Side-chain substitutions in a nanobody modeled against NirD

The starting design is a 124-residue nanobody (VHH) that sits against exposed strands of NirD, the small subunit of nitrite reductase from Actinomycetota. Every structure and binding outcome described here is a prediction drawn from modeled complexes, and none is a measurement. Residues are numbered sequentially along each chain, with no antibody numbering scheme.

Target sequence: MIEVCAVDDVPLGEGRAATVAQRRIAIFHADSGWYALEDGCPHLGGPLSDGILADHCVVCPLHDRRFDLASGEALTDGEGVTAHRVEVRGDRVCVELAPARALASAA

Starting design: QVQLQESGGGLVQPGGSLRLSCAASGRTDSFLLEGWFRQAPGKGREFVASIYASIPITDYTDSVKGRFTISRDNAKNTMYLQMNNLKPEDTATYYCARSKSALDFPRGKDIDHWGQGTQVTVSS

The two are predicted to dock like this:
Amino acid sequence: MIEVCAVDDVPLGEGRAATVAQRRIAIFHADSGWYALEDGCPHLGGPLSDGILADHCVVCPLHDRRFDLASGEALTDGEGVTAHRVEVRGDRVCVELAPARALASAA
Amino acid sequence: QVQLQESGGGLVQPGGSLRLSCAASGRTDSFLLEGWFRQAPGKGREFVASIYASIPITDYTDSVKGRFTISRDNAKNTMYLQMNNLKPEDTATYYCARSKSALDFPRGKDIDHWGQGTQVTVSS
């Protein structure tokens, strides 16, 4: 687990970006808990950290692409994003980075 | 209150090397990471490298990867930047910085403490 910030650094209903081990991630403070995704939307790289939280998803700020906060699965067209594990330890937000997504092997 | 002081800057020819130091003094609060930023005349301050205080996680801007190495000696409360194969575009004032947060650190957001700066000039 890698510490990122204080709980108070990310207000409820908001997201923030961090670069950890050369990976850009988005941290979200949702009503249901804490979530982390790779920050770049697959379509045009829009920062999901600036997206709007709605229920269990984030809406990309550049286009109406939606991603599940827990799994990173695309809820609209296209490719999902990698989801990372988040744990709050005391007043600190910590992440465990998932392995980088491997490209699907060519058919 | 912590104070950060850079040293080790100077004039060097292209291809040369310098080692910058950032020494912390005063009452030291906890911090999550430290880093180096640089500012050329007429330009904004840009991220160079960062290192976590307690674990060996580092990050570098693309233009310095393979040439610069960030490190830290916790016993001396000092951070270093080894700069090899220096180029004219590396000319800038270099600043060290500390933060309790990794959020947007490369953008220079939420920096708790900045150093005073040290000049690095790379010219033939």
């Amino acid at each position: 687990m890698i510490e990122v910030c204080a709980v108070d650094d990310v207000p409820l209903g908001e997201g923030r970006a961090a670069t950890v081990a050369q990976r850009r991630i988005a941290i979200f403070h949702a009503d249901s808990g804490w979530y982390a995704l790779e920050d770049g939307c697959p379509h045009l790289g829009g920062p999901l950290s600036d997206g709007i939280l709605a229920d269990h998803c984030v809406v990309c700020p550049l286009h109406d692409r939606r991603f599940d906060l827990a799994s990173g699965e695309a809820l609209t067209d296209g490719e999902g994003v990698t989801a990372h594990r988040v744990e709050v330890r005391g007043d600190r937000v910590c992440v465990e980075l998932a392995p980088a997504r491997a490209l699907a092997s060519a058919a | 209150q912590v104070q950060l002081q850079e040293s080790g800057g100077g004039l060097v020819q292209p291809g040369g090397s310098l080692r910058l130091s950032c020494a912390a003094s005063g009452r030291t609060d906890s911090f999550l990471l430290e880093g180096w930023f640089r500012q050329a005349p007429g330009k904004g301050r840009e991220f160079v490298a960062s290192i976590y205080a307690s674990i060996p996680i580092t990050d570098y801007t693309d233009s310095v990867k393979g040439r610069f190495t960030i490190s830290r000696d916790n016993a001396k409360n000092t951070m270093y930047l080894q700069m090899n194969n220096l180029k004219p575009e590396d000319t800038a004032t270099y600043y060290c910085a500390r933060s309790k947060s990794a959020l947007d650190f490369p953008r220079g957001k939420d920096i708790d403490h900045w150093g005073q700066g040290t000049q690095v000039t790379v010219s033939s």

In the binder's CDR3, the backbone of Lys100 hydrogen-bonds to target Arg92, while Ala102 and Asp104 pair backbone to backbone with target Val4 and Ala17. Leu103 lies between them against the target's Cys5, Asp9 and Arg16, and Asp104 also forms a salt bridge with target Arg24. Leu32 of CDR1 rests on the target's Glu3 and Val4. From CDR2, Tyr52 lies against target Ile2 and hydrogen-bonds to the Glu3 backbone, Ile57 meets Ile2 and Ala21, and Asp59 meets Gln22. Each round alters the best design so far, called the working design, and is compared with it.

The first round makes S101Y in CDR3, which the calculation strongly disfavors. Ser101 only grazes the target's Val4, Cys5 and Asp9, and with tyrosine there the model finds no reliable binding arrangement. A large ring probably cannot fit so close to the paired backbones.

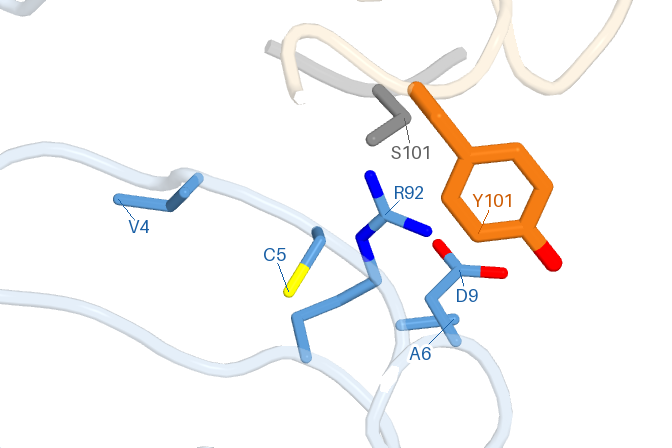
S101Y, laid onto the earlier pose near target Val4, Cys5 and Asp9, with the old side chain gray, the new one orange and target residues blue. The close-ups each come from a single predicted structure, whose polar contacts are dashed; only those that persist from model to model count as bonds in the text.

Round 2 combines Y52W/D59P in CDR2 and scores far below the working design. No dependable pose emerges to replace the contacts of Tyr52 with target Ile2 and Glu3, or of Asp59 with Gln22. Tryptophan is bulkier and lacks the hydroxyl, while proline constrains the backbone, so either could be responsible.

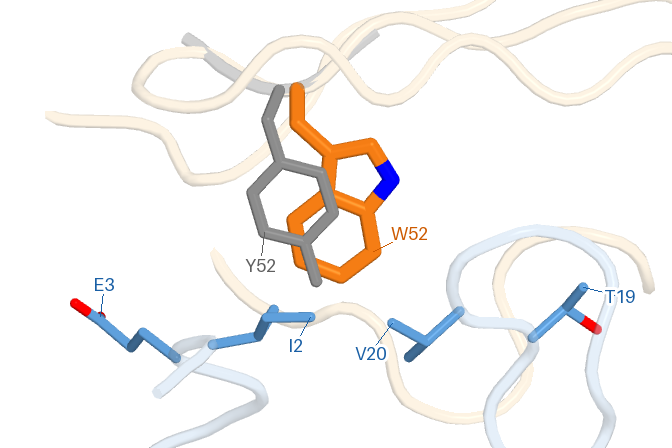
Y52W beside target Ile2, Glu3, Thr19 and Val20.

In round 3, L32K/K109I is predicted to destabilize the complex severely, and the binder cannot be placed with confidence. Lys109 in CDR3 has no lasting target contact to lose. Suspicion therefore falls on the charge replacing Leu32 against target Glu3 and Val4, although the pair is not separated.

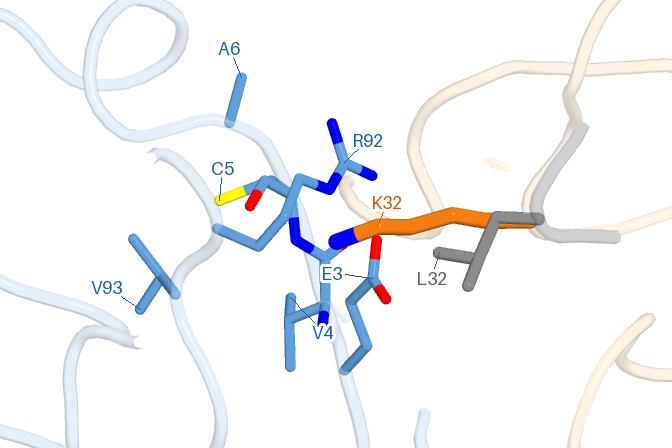
L32K, overlaid on the earlier pose, with target Glu3, Val4 and Arg92.

Round 4 introduces S54T/P106F, and the calculation favors it. Position 54 in CDR2 makes no stable target contact as either residue. In CDR3, Pro106 only brushes target Thr19, whereas Phe106 lies against Arg24, and the salt bridge from binder Asp104 to that arginine disappears. Aromatic rings pack well on arginine, which may outweigh the lost charge pair, though neither substitution is tested alone. Both enter the working design.

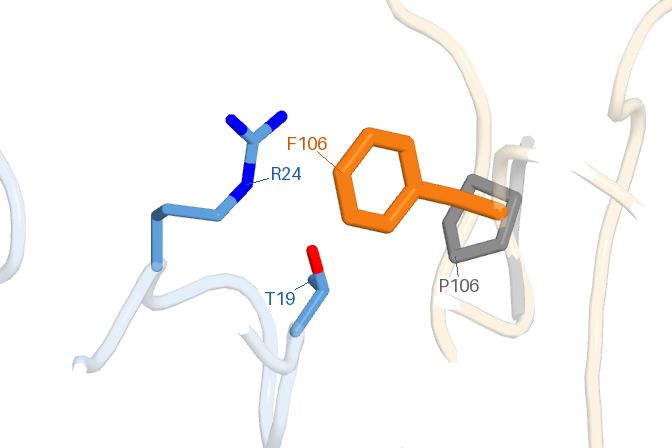
P106F with target Thr19 and Arg24.

With I55F in CDR2, round 5 scores below the working design. Ile55 makes glancing contact with target Ile2, and the phenylalanine settles on nothing. The larger side chain appears to add no useful surface, though so small a change in contacts explains little.

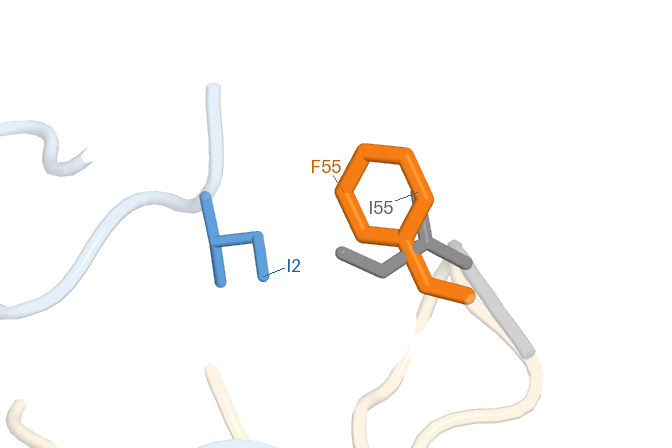
I55F near target Ile2.

The L32R/L103M pair of round 6 is heavily disfavored and yields no convincing pose. Leu32 had covered target Glu3 and Val4, and Leu103 had met Val4, Cys5, Asp9 and Arg16. Both compact leucines give way to longer, more flexible chains, one of them charged, and the cost cannot be divided between them.

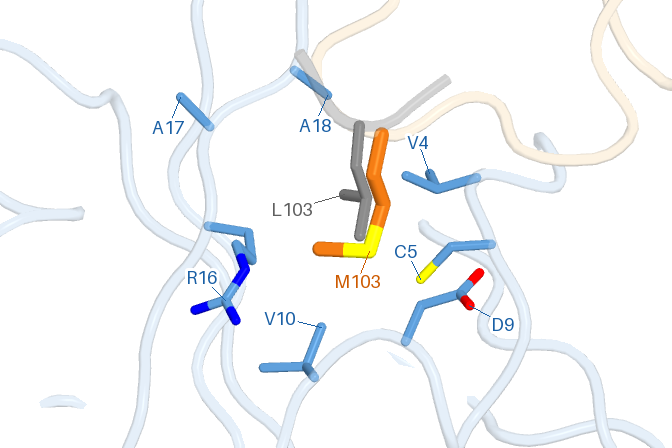
L103M, placed on the earlier pose, among target Val4, Cys5, Asp9 and Arg16.

Round 7 tests D104T, which scores far below the working design. The backbone hydrogen bond from Asp104 to target Ala17 is lost, Thr104 holds no regular contact, and neighboring Leu103 slips off target Val4. Since a side-chain change removes a backbone bond, threonine, which branches close to the main chain, may be shifting this stretch of CDR3.

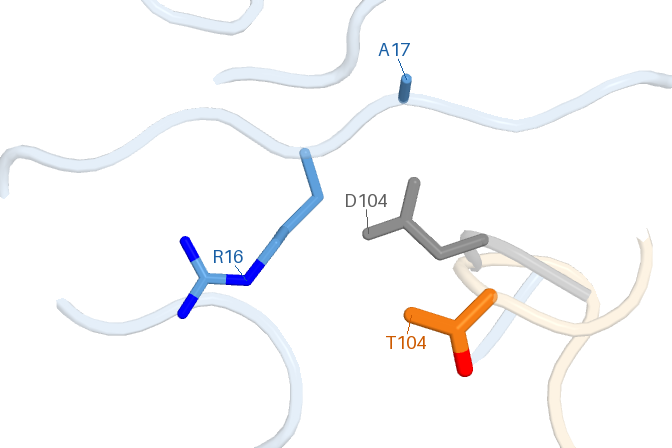
D104T next to target Arg16 and Ala17.

L103F, in round 8, is predicted to destabilize the complex greatly. Leucine fits among the target's Val4, Cys5, Asp9 and Arg16, but phenylalanine leaves the model without a trustworthy pose. Both are hydrophobic, so size and shape seem to matter at this site.

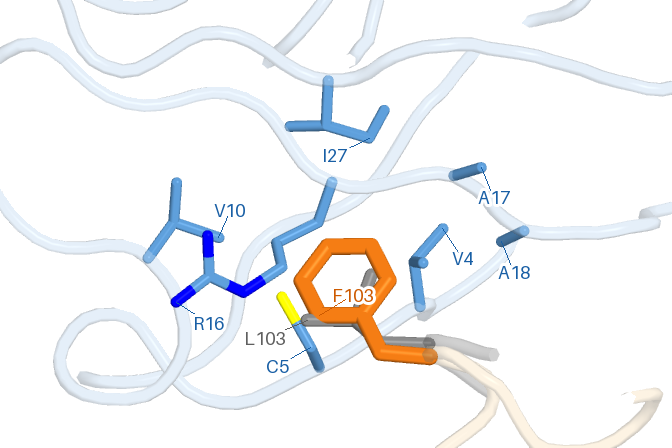
L103F among target Val4, Cys5, Val10, Arg16 and Ala18.

Round 9 brings S101T/F106W, which scores above the working design. Thr101 hydrogen-bonds to target Asp9, which the serine only skirted. Trp106 keeps the contact with Arg24 and spreads its larger ring onto Ala17 and Ala18. Elsewhere, binder Asp59 loses its contact with Ala21 and its hydrogen bond to the Gln22 backbone, and Leu103 leaves Val4. The new bond and the broader packing may each help offset these losses, and both substitutions are carried forward.

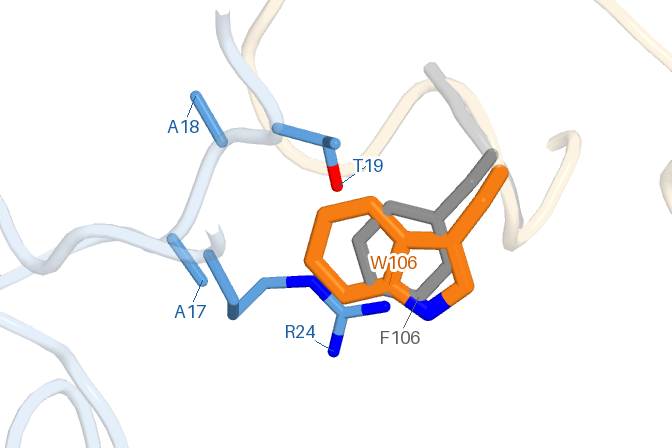
F106W with target Ala17, Ala18, Thr19 and Arg24.

The calculation sharply disfavors Y52S in round 10, and the binder's position becomes uncertain. Serine keeps a hydroxyl but is probably too short either to cover target Ile2 or to reach the Glu3 backbone as tyrosine does.

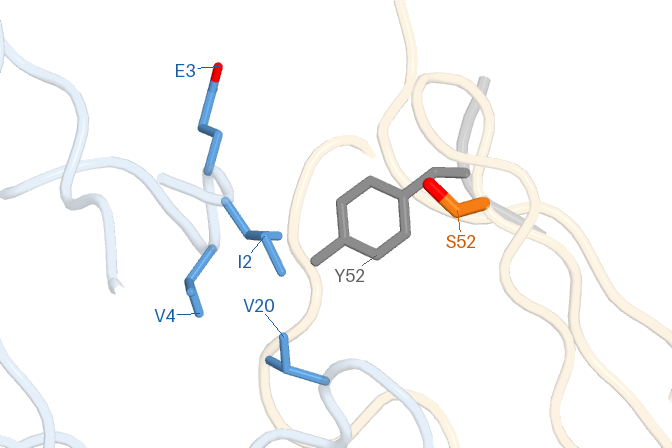
Y52S alongside target Ile2, Glu3, Val4 and Val20.

In round 11, L103R scores far below the working design, with no reliable pose. Leu103 lies against target Cys5, Asp9 and Arg16. An arginine might pair with Asp9, but it also brings a long, positive side chain close to Arg16. As with phenylalanine, the site appears unable to take something larger than leucine.

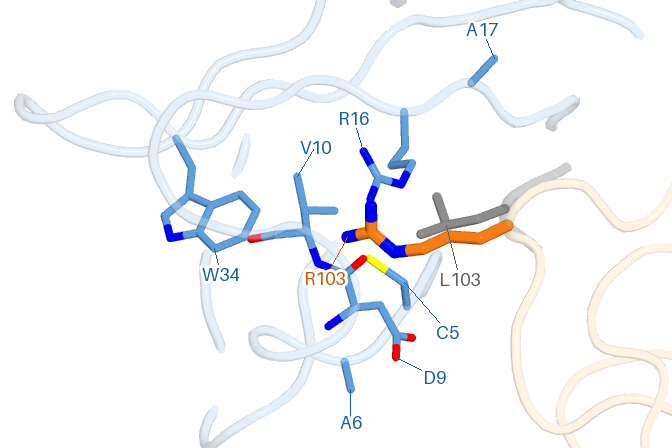
L103R, superposed on the earlier pose, near target Cys5, Asp9 and Arg16.

Round 12 joins T101V/D104P and is predicted to be strongly destabilizing, leaving no well-defined complex. Valine lacks the hydroxyl that Thr101 offers target Asp9. Proline lacks a backbone amide hydrogen and could disrupt the pairing of position 104 with target Ala17. Either change might suffice.

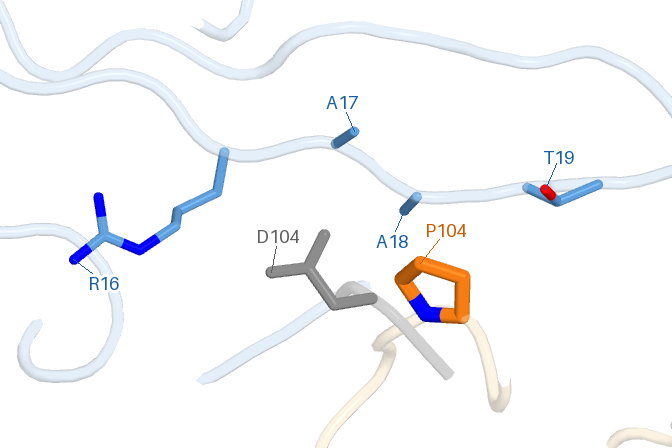
D104P, set on the earlier pose, beside target Arg16, Ala17, Ala18 and Thr19.

D59I, the substitution in round 13, is disfavored by a wide margin. Asp59 touches target Thr19 and Gln22, and isoleucine retains only Thr19. A polar residue may suit this edge of the interface better, but the modest change in contacts does not account for so large an effect.

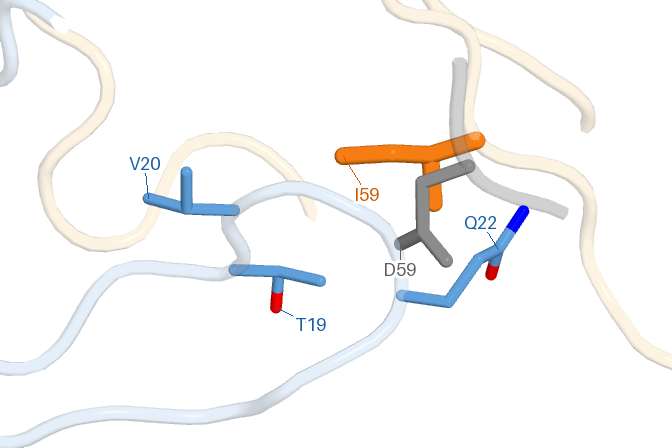
D59I with target Thr19, Val20 and Gln22.

Round 14 makes Y52H and scores well below the working design. Histidine barely reaches target Ile2 and Glu3, giving up both the packing and the hydrogen bond of tyrosine. Taken with serine, this suggests that the position needs the full length of the ring and its hydroxyl.

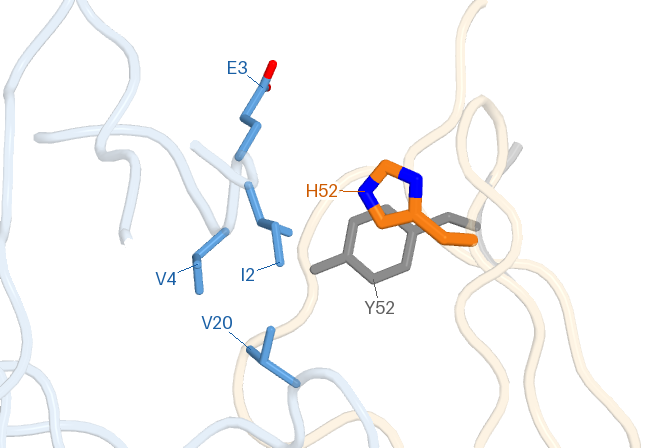
Y52H facing target Ile2, Glu3, Val4 and Val20.

In round 15, D104Y is predicted to stabilize the complex. Tyr104 preserves the backbone pairing with target Ala17, adds a further hydrogen bond to that residue's backbone, and packs against Arg16 and Ala17. The aspartate had already lost its salt bridge, so the ring probably gains surface at little cost. Unlike threonine, it also leaves the backbone bond intact. Tyr104 joins the working design.

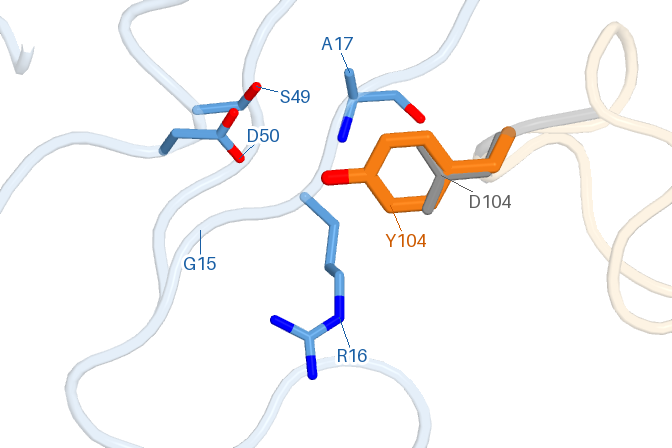
D104Y with target Gly15, Arg16, Ala17, Ser49 and Asp50.

Round 16 tests L32Y, which the calculation strongly disfavors. Leucine covers target Glu3 and Val4, whereas tyrosine shifts to Val4 and Cys5, and binder Tyr52 loses its hydrogen bond to the Glu3 backbone. The larger ring seems to disturb the way CDR1 and CDR2 sit together on this strand.

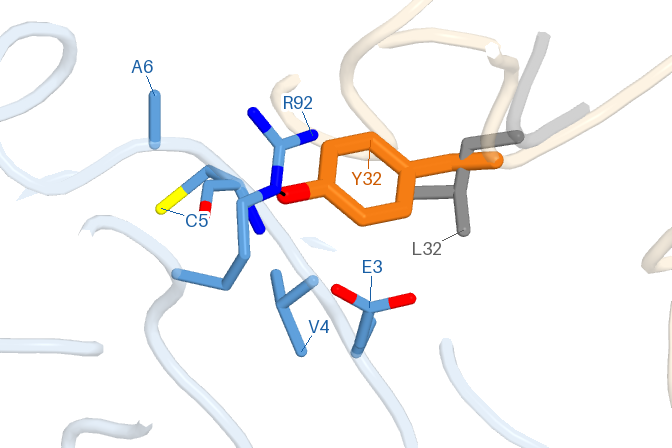
L32Y against target Glu3, Val4 and Cys5.

The best design overall is the one from round 15, carrying S54T/S101T/D104Y/P106W relative to the start. It scores far above the starting design, and its interface is predicted with confidence.

Final design: QVQLQESGGGLVQPGGSLRLSCAASGRTDSFLLEGWFRQAPGKGREFVASIYATIPITDYTDSVKGRFTISRDNAKNTMYLQMNNLKPEDTATYYCARSKTALYFWRGKDIDHWGQGTQVTVSS

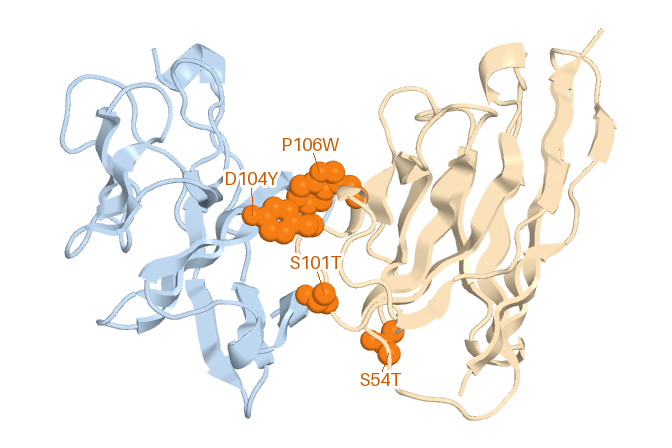
The whole final complex, with the target pale blue, the binder pale orange and the side chains that differ from the start as orange spheres.

Against this face of NirD, the predictions favor a CDR3 whose backbone bonds to target Arg92, Val4 and Ala17 through binder positions 100, 102 and 104. Within that stretch they favor a small hydroxyl-bearing residue at 101 for target Asp9, and leucine at 103 against Cys5, Asp9 and Arg16. The preferred places for aromatic bulk are 104, where tyrosine covers target Arg16 and Ala17, and 106, where tryptophan covers Ala17, Ala18 and Arg24, although the support for 101 and 106 comes from paired substitutions. Along the target strand from Ile2 to Val4, the models favor keeping binder Leu32 and Tyr52, with Ile55 and Asp59 retained nearby. They argue against large rings at 32, 101 and 103, arginine at 103, shorter residues at 52, isoleucine at 59, and any change at 104 that breaks the backbone pairing with target Ala17.